Student: What is the starting design, and how does it sit on its target?

The target is a DUF3630 domain-containing protein from Pseudomonas: MKQLEFEKVGDINSFFPYLCVYFKGESEPFMDVGISEKGVIEFTFYPSKKNVVLSISQWEELSARAQVFLMAELRNKEFE

The binder is a nanobody: QVQLVETGGGLVQPGGSLKLSCAASGSTTIFNFMGWYRQAPGKQRELVATMLSNGYIYSEDSVKGRFTISRDNAKNTVYLQMNSLKPEDTAVYYCNAAESVSSIDSYWGQGTQVTVSS

Tutor: It lies against a helical stretch of the target. From CDR2, Thr50, Leu52, Tyr56 and Tyr58 together cover target Ala64, Arg65 and Val68. Phe33 in CDR1 meets target Gln67 and Met71, and Val101 in CDR3 also touches Gln67. Further along, CDR3's Asn96 and Ser106 hydrogen-bond to target Arg75, while framework Tyr37, Arg45 and Trp108 cover the target's Arg75 and Phe79 region.

Numbering is sequential along each chain, not by an antibody scheme. Every structure and binding outcome here comes from computation rather than experiment. Each candidate is compared with the parent sequence, the best design so far.

Student: Does Ser106Asp, in CDR3, bind more or less avidly than the parent sequence?

Tutor: About equally, by prediction, so the serine stays. Its hydrogen bond to target Arg75 becomes a salt bridge with some packing, but the aspartate also sits near target Glu78. Repulsion between those acids may cancel the gain.

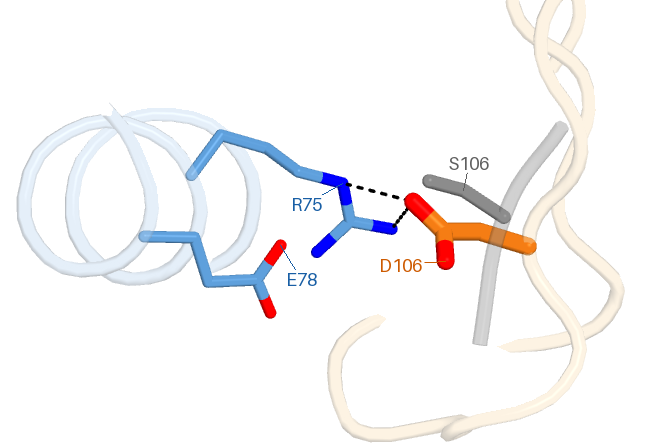
Ser106Asp beside target Arg75 and Glu78, with the old side chain gray, the new one orange and target residues blue. The close-ups each come from a single predicted structure, whose polar contacts are dashed; the text follows the consensus of the predictions, so the two can differ.

Student: Is Thr50Lys with Leu52Met, both in CDR2, an improvement?

Tutor: No, it's a large predicted step backward. Thr50 and Leu52 rest on target Val68 and Ala64 respectively, and the candidate has no reliable pose. A long, charged lysine seems ill suited to that nonpolar patch, though either edit could be responsible.

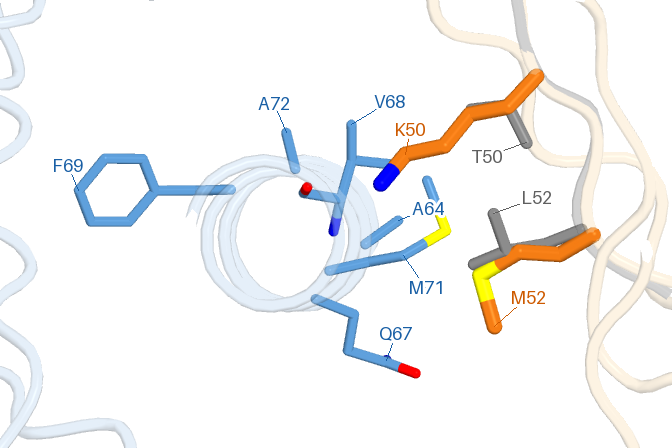
Thr50Lys and Leu52Met laid onto the parent's pose, near target Ala64, Val68 and Met71.

Student: Is a candidate with Phe33Tyr and Tyr56Ile tighter or looser?

Tutor: Much looser, the model predicts, with no dependable placement. One edit adds a hydroxyl to the ring touching target Gln67 and Met71. The other removes the ring spanning target Ala64, Arg65 and Val68. Their effects can't be separated.

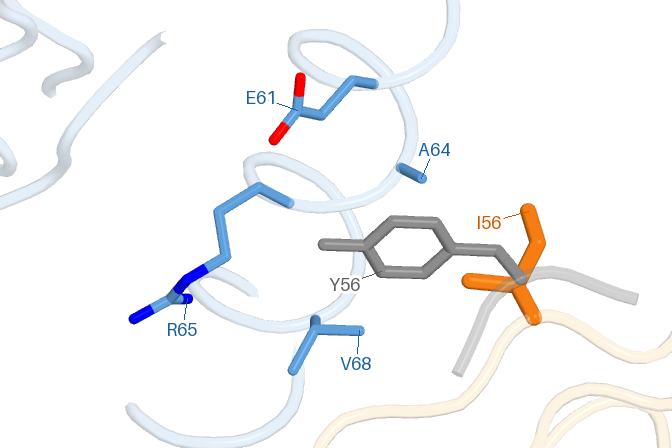
Tyr56Ile with target Glu61, Ala64, Arg65 and Val68.

Student: What does Tyr56Lys do by itself?

Tutor: It severely impairs predicted binding and leaves the pose uncertain, so this position matters in its own right. Tyrosine probably supplies a broad surface against target Ala64, Arg65 and Val68 that a thin, flexible lysine cannot match.

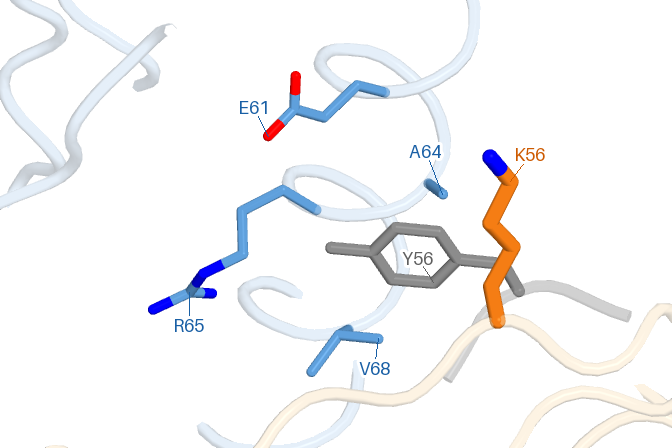
Tyr56Lys near target Glu61, Ala64, Arg65 and Val68.

Student: Does Tyr56Arg with Ile104Thr bind more or less avidly?

Tutor: Less avidly, in the prediction, and again the pose is unresolved. Ile104 in CDR3 only grazes target Arg75, so I suspect the loss of Tyr56's packing, though the pair doesn't prove it.

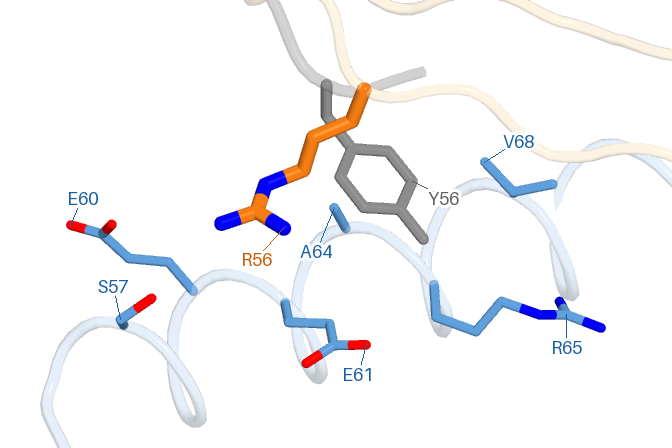
Tyr56Arg amid target Glu61, Ala64, Arg65 and Val68.

Student: Does Asn32Tyr with Asp105Glu improve on the parent sequence?

Tutor: Yes, it's a predicted improvement, and both edits are carried forward. In CDR1, Asn32 hardly reaches target Gln67, whereas tyrosine packs against it and hydrogen-bonds to it. In CDR3, Asp105 has no lasting contact and glutamate just brushes target Arg75. Binder Leu52 also gains packing on target Val68. The tyrosine looks the likelier contributor, but neither edit is tested alone.

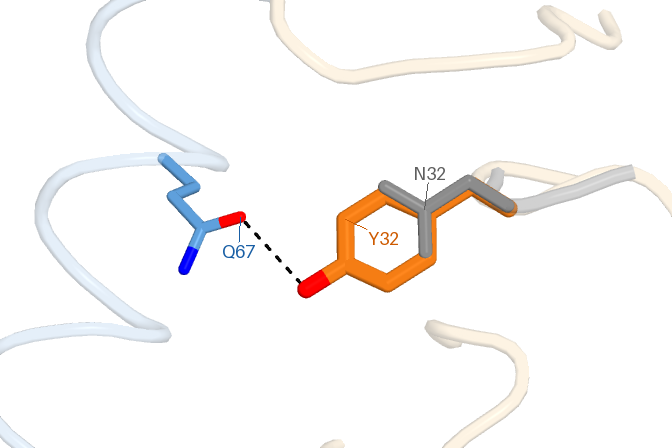
Asn32Tyr beside target Gln67.

Student: Against this new parent sequence, is Phe33Val with Tyr58Leu tighter or looser?

Tutor: Far looser, as computed, with no trustworthy pose. In the parent, Phe33 covers target Gln67, Val68 and Met71, and Tyr58 covers target Arg65 and Val68. Shrinking both rings at once may leave too little surface against the helix.

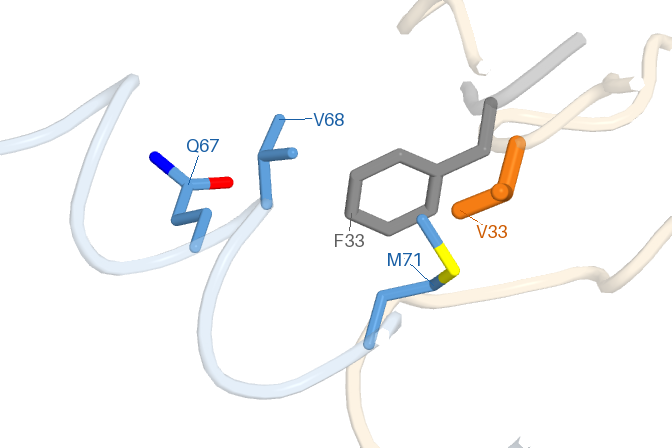
Phe33Val with target Gln67, Val68 and Met71.

Student: What do Tyr32Phe and Leu52Lys do together?

Tutor: They impair predicted binding. Without its hydroxyl, the binder's residue 32 loses the hydrogen bond to target Gln67 and nearly all contact. Lys52 bonds to Gln67 instead, but gives up leucine's packing on target Ala64 and Val68. Binder Tyr56 loses its packing on target Arg65, and Asn96 its bond to Arg75. New CDR3 hydrogen bonds to target Arg75 and Glu78 apparently don't compensate.

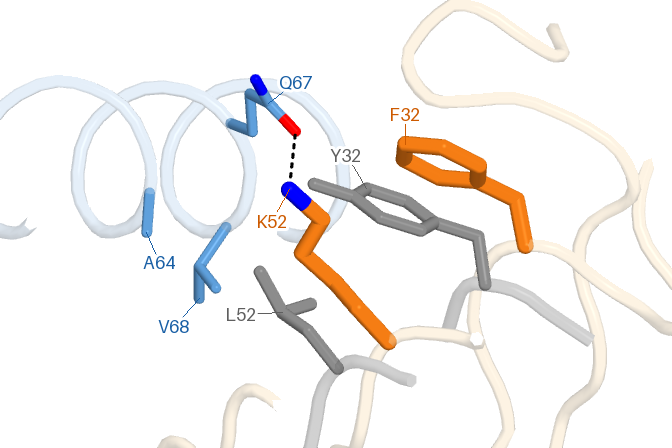
Tyr32Phe and Leu52Lys around target Ala64, Gln67 and Val68.

Student: Does Ile104Arg bind more or less avidly?

Tutor: About equally, the model suggests, so the parent sequence stands. Isoleucine skims target Leu74, Arg75 and Glu78, and arginine does the same while also brushing target Lys38. Such light contact probably explains the tolerance.

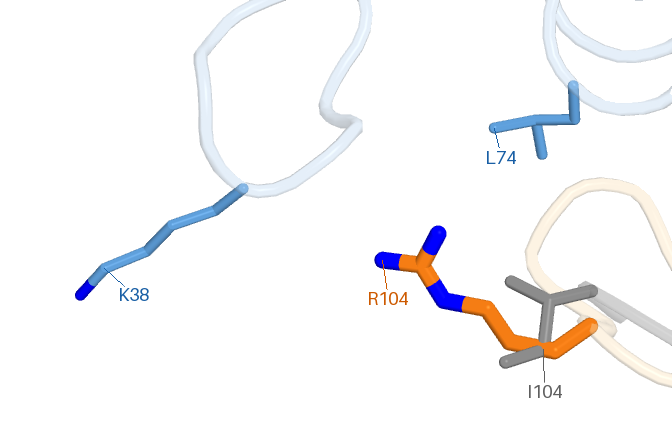
Ile104Arg near target Lys38 and Leu74.

Student: Is Leu52Ile with Tyr56Asp an improvement?

Tutor: No, predicted binding falls a long way, and no clear pose emerges. Both original residues pack on target Ala64 and Val68. Isoleucine branches closer to the backbone than leucine, and aspartate is short and charged, so either could spoil that fit.

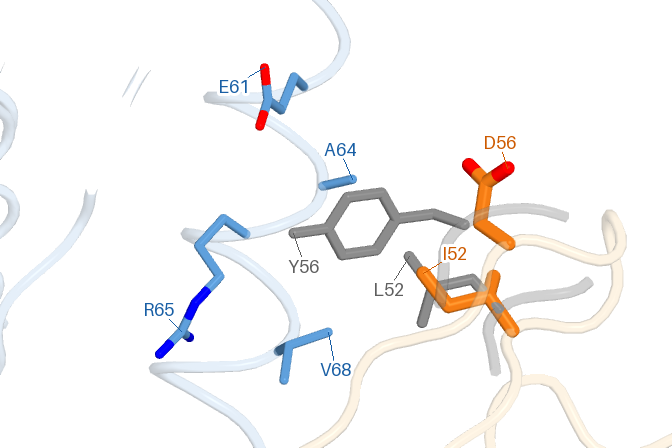
Leu52Ile and Tyr56Asp with target Glu61, Ala64, Arg65 and Val68.

Student: Is Tyr56Val with Glu105Met tighter or looser?

Tutor: Much looser, by prediction. Valine keeps only a faint touch on target Ala64, and binder Leu52 loses its packing too. Methionine, like glutamate, merely grazes target Arg75. Binder Leu47 gains target Met71 and CDR3's hydrogen bonds rearrange, but the uncovered CDR2 patch seems to matter more. A nonpolar side chain alone appears insufficient at binder position 56.

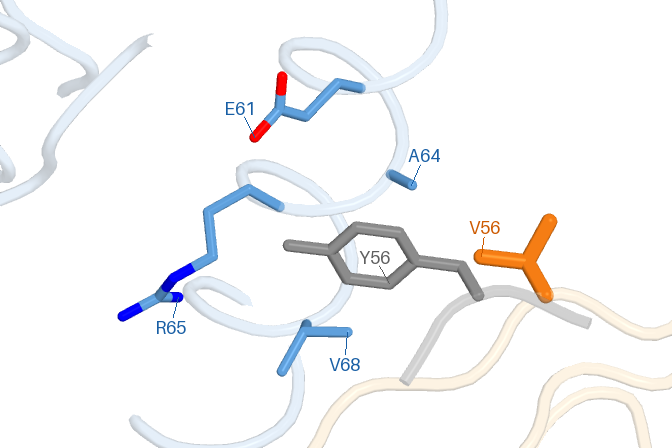
Tyr56Val facing target Ala64, Arg65 and Val68.

Student: What is the effect of Thr50Asp with Tyr56Trp?

Tutor: Predicted binding is impaired. Tryptophan keeps the tyrosine's contacts and adds target Glu61, while binder Leu47 gains target Ala72. However, Thr50 packs on target Val68 and Met71, and aspartate retains only Val68. Placing a charge against nonpolar surface may be the cost, though the tryptophan could share the blame.

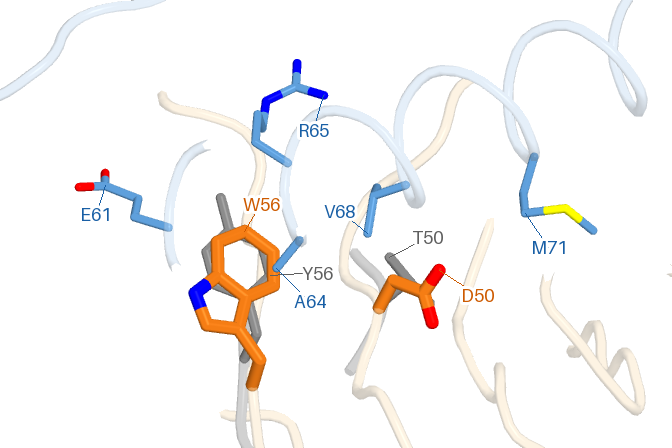
Thr50Asp and Tyr56Trp with target Glu61, Ala64, Arg65, Val68 and Met71.

Student: Does Tyr56Met with Ala98Gly bind more or less avidly?

Tutor: Less avidly, as modelled. Methionine holds target Ala64 but lets go of Arg65 and Val68. In CDR3, glycine loses alanine's slight touch on target Arg75. That loop gains contacts with target Met71, Leu74 and Arg75, while binder Asn96 loses its hydrogen bond and Phe33 some packing. The missing ring at binder position 56 is a plausible cause.

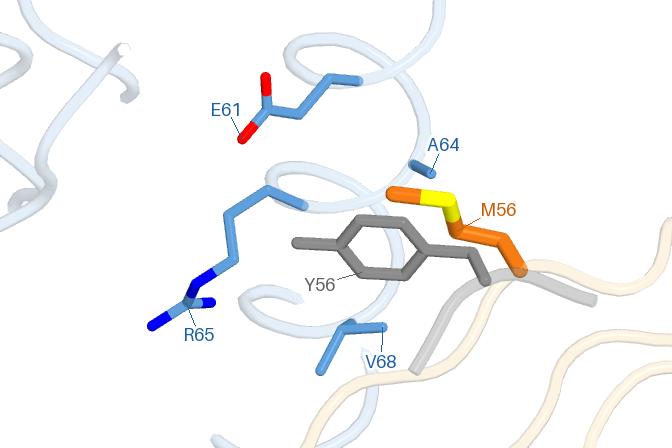
Tyr56Met near target Ala64, Arg65 and Val68.

Student: Does Ile30Gly with Asn54Ser improve anything?

Tutor: No, it's predicted to be on par and isn't kept. These CDR1 and CDR2 positions make no persistent target contact before or after, so there is probably little to gain or lose.

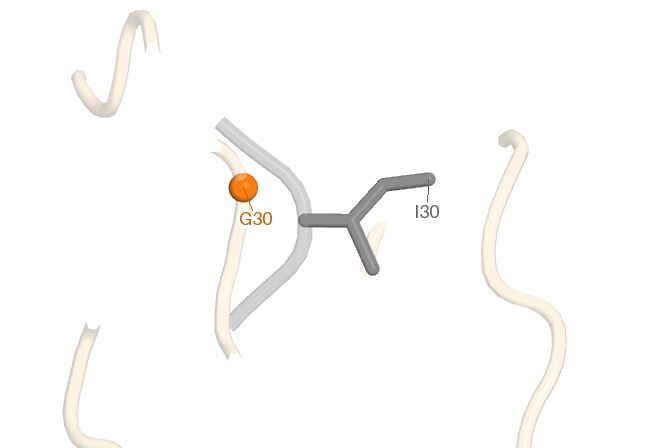
Ile30Gly, with no target residue close enough to draw.

Student: Is Phe33Ile with Tyr58Trp tighter or looser?

Tutor: Neither; predicted affinity roughly matches the parent sequence, which stays. Isoleucine keeps target Met71 but drops Gln67 and Val68, while tryptophan preserves the packing on target Arg65 and Val68. Binder Leu52 loses Val68, but Leu47 gains target Met71 and Ser103's backbone bonds to target Arg75. A ring at binder position 33 therefore seems dispensable, at least in this pairing.

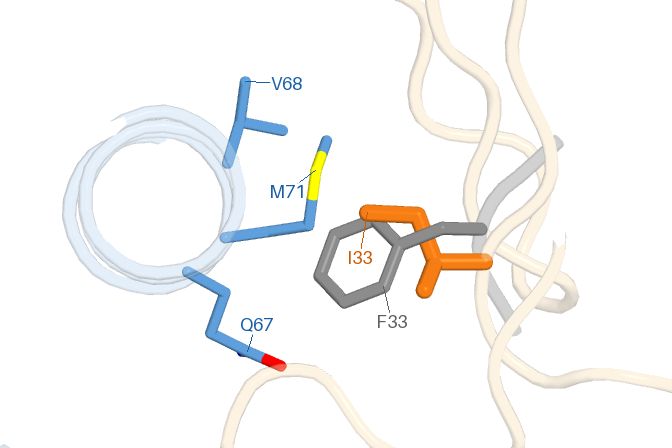
Phe33Ile beside target Gln67, Val68 and Met71.

Student: What do Phe33Trp and Leu52Ile do?

Tutor: They sharply impair predicted binding. Tryptophan keeps target Val68 and Met71 but loses Gln67, and neighboring binder Tyr32 stops packing on Gln67 too. Isoleucine scarcely reaches target Ala64 and Val68, where leucine sits firmly. The larger ring, the altered branching or both may disturb the fit.

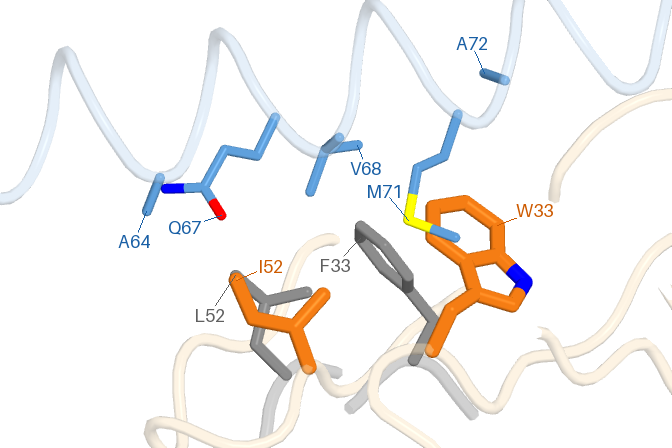
Phe33Trp and Leu52Ile with target Ala64, Gln67, Val68 and Met71.

Student: Does Ala98Gly alone bind more or less avidly?

Tutor: More avidly, by prediction, and it joins the parent sequence. Glycine makes no steady contact where alanine brushes target Arg75, so the benefit looks indirect. The backbones of binder Ser103 and Ile104 now hydrogen-bond to Arg75, and Val101 packs on target Met71. In exchange, Asn96 loses its bond to Arg75, and Phe33 its packing on target Gln67 and Val68. Glycine's flexibility may let CDR3 settle more snugly. This also points to Tyr56Met as the liability in the earlier pairing.

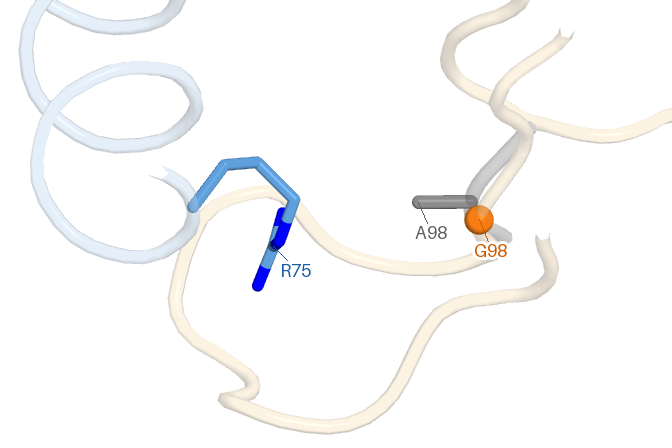
Ala98Gly near target Arg75.

Student: Is Ser102Leu with Ile104Glu an improvement on that?

Tutor: No, it's a predicted step backward. Leucine, like serine, only skims target Leu70 and Leu74, and glutamate keeps the backbone hydrogen bond to target Arg75. These unchanged contacts don't explain the decline.

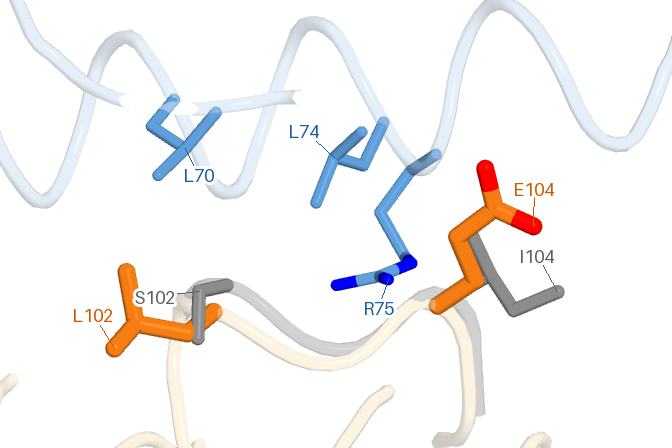
Ser102Leu and Ile104Glu with target Leu70, Leu74 and Arg75.

Student: Is Leu52His tighter or looser?

Tutor: Far looser, as computed, and the candidate can't be placed with confidence. Leucine packs on target Ala64 and Val68, and a flat, polar histidine probably fits them poorly. Since every candidate replacing Leu52 fares worse, shape may matter as well as nonpolar character.

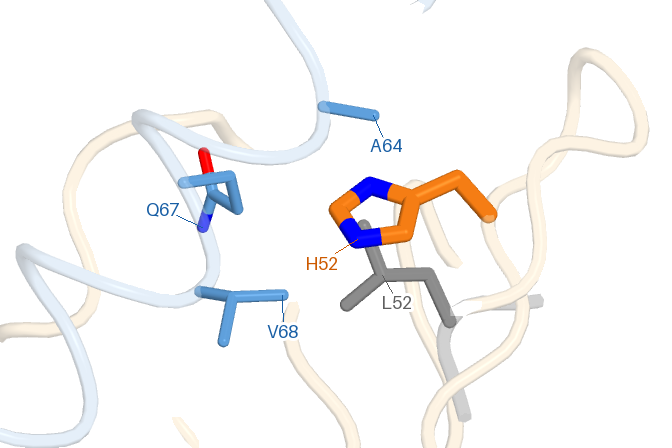
Leu52His near target Ala64, Gln67 and Val68.

Student: Which design is best overall?

Tutor: The one carrying Asn32Tyr, Ala98Gly and Asp105Glu. It is predicted to bind far better than the starting design, with moderate confidence in the modelled interface.

Its sequence is: QVQLVETGGGLVQPGGSLKLSCAASGSTTIFYFMGWYRQAPGKQRELVATMLSNGYIYSEDSVKGRFTISRDNAKNTVYLQMNSLKPEDTAVYYCNAGESVSSIESYWGQGTQVTVSS

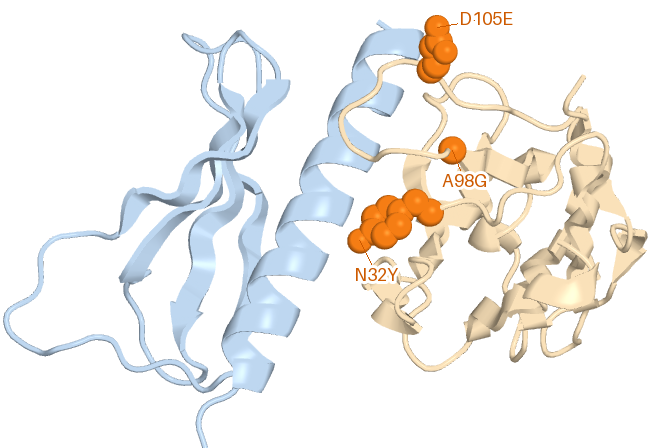
The final complex, with the target pale blue, the binder pale orange and side chains differing from the start as orange spheres.

Student: What does this target want from a binder?

Tutor: The predictions favor close packing over target Ala64, Arg65 and Val68. On the binder, that means leucine at 52 and tyrosine at 56, the best-supported preferences, alongside a small, uncharged residue at 50 and an aromatic ring at 58. They also favor a tyrosine at 32 to hydrogen-bond with target Gln67, and a medium-sized nonpolar side chain at 33 against target Met71, though that evidence comes from paired edits.

Around target Arg75, the predictions favor glycine at binder position 98, with hydrogen bonds from Ser106 and the backbones of 103 and 104. Framework Tyr37, Arg45 and Trp108 support this end around target Arg75, Glu78 and Phe79, but no candidate tests them.

They argue against putting charges on the nonpolar patch, removing the ring at binder position 56 or reshaping Leu52. Little is predicted to come from edits that don't reach the target or its neighboring binder loops, or from a salt bridge to target Arg75 that also places an acid beside Glu78.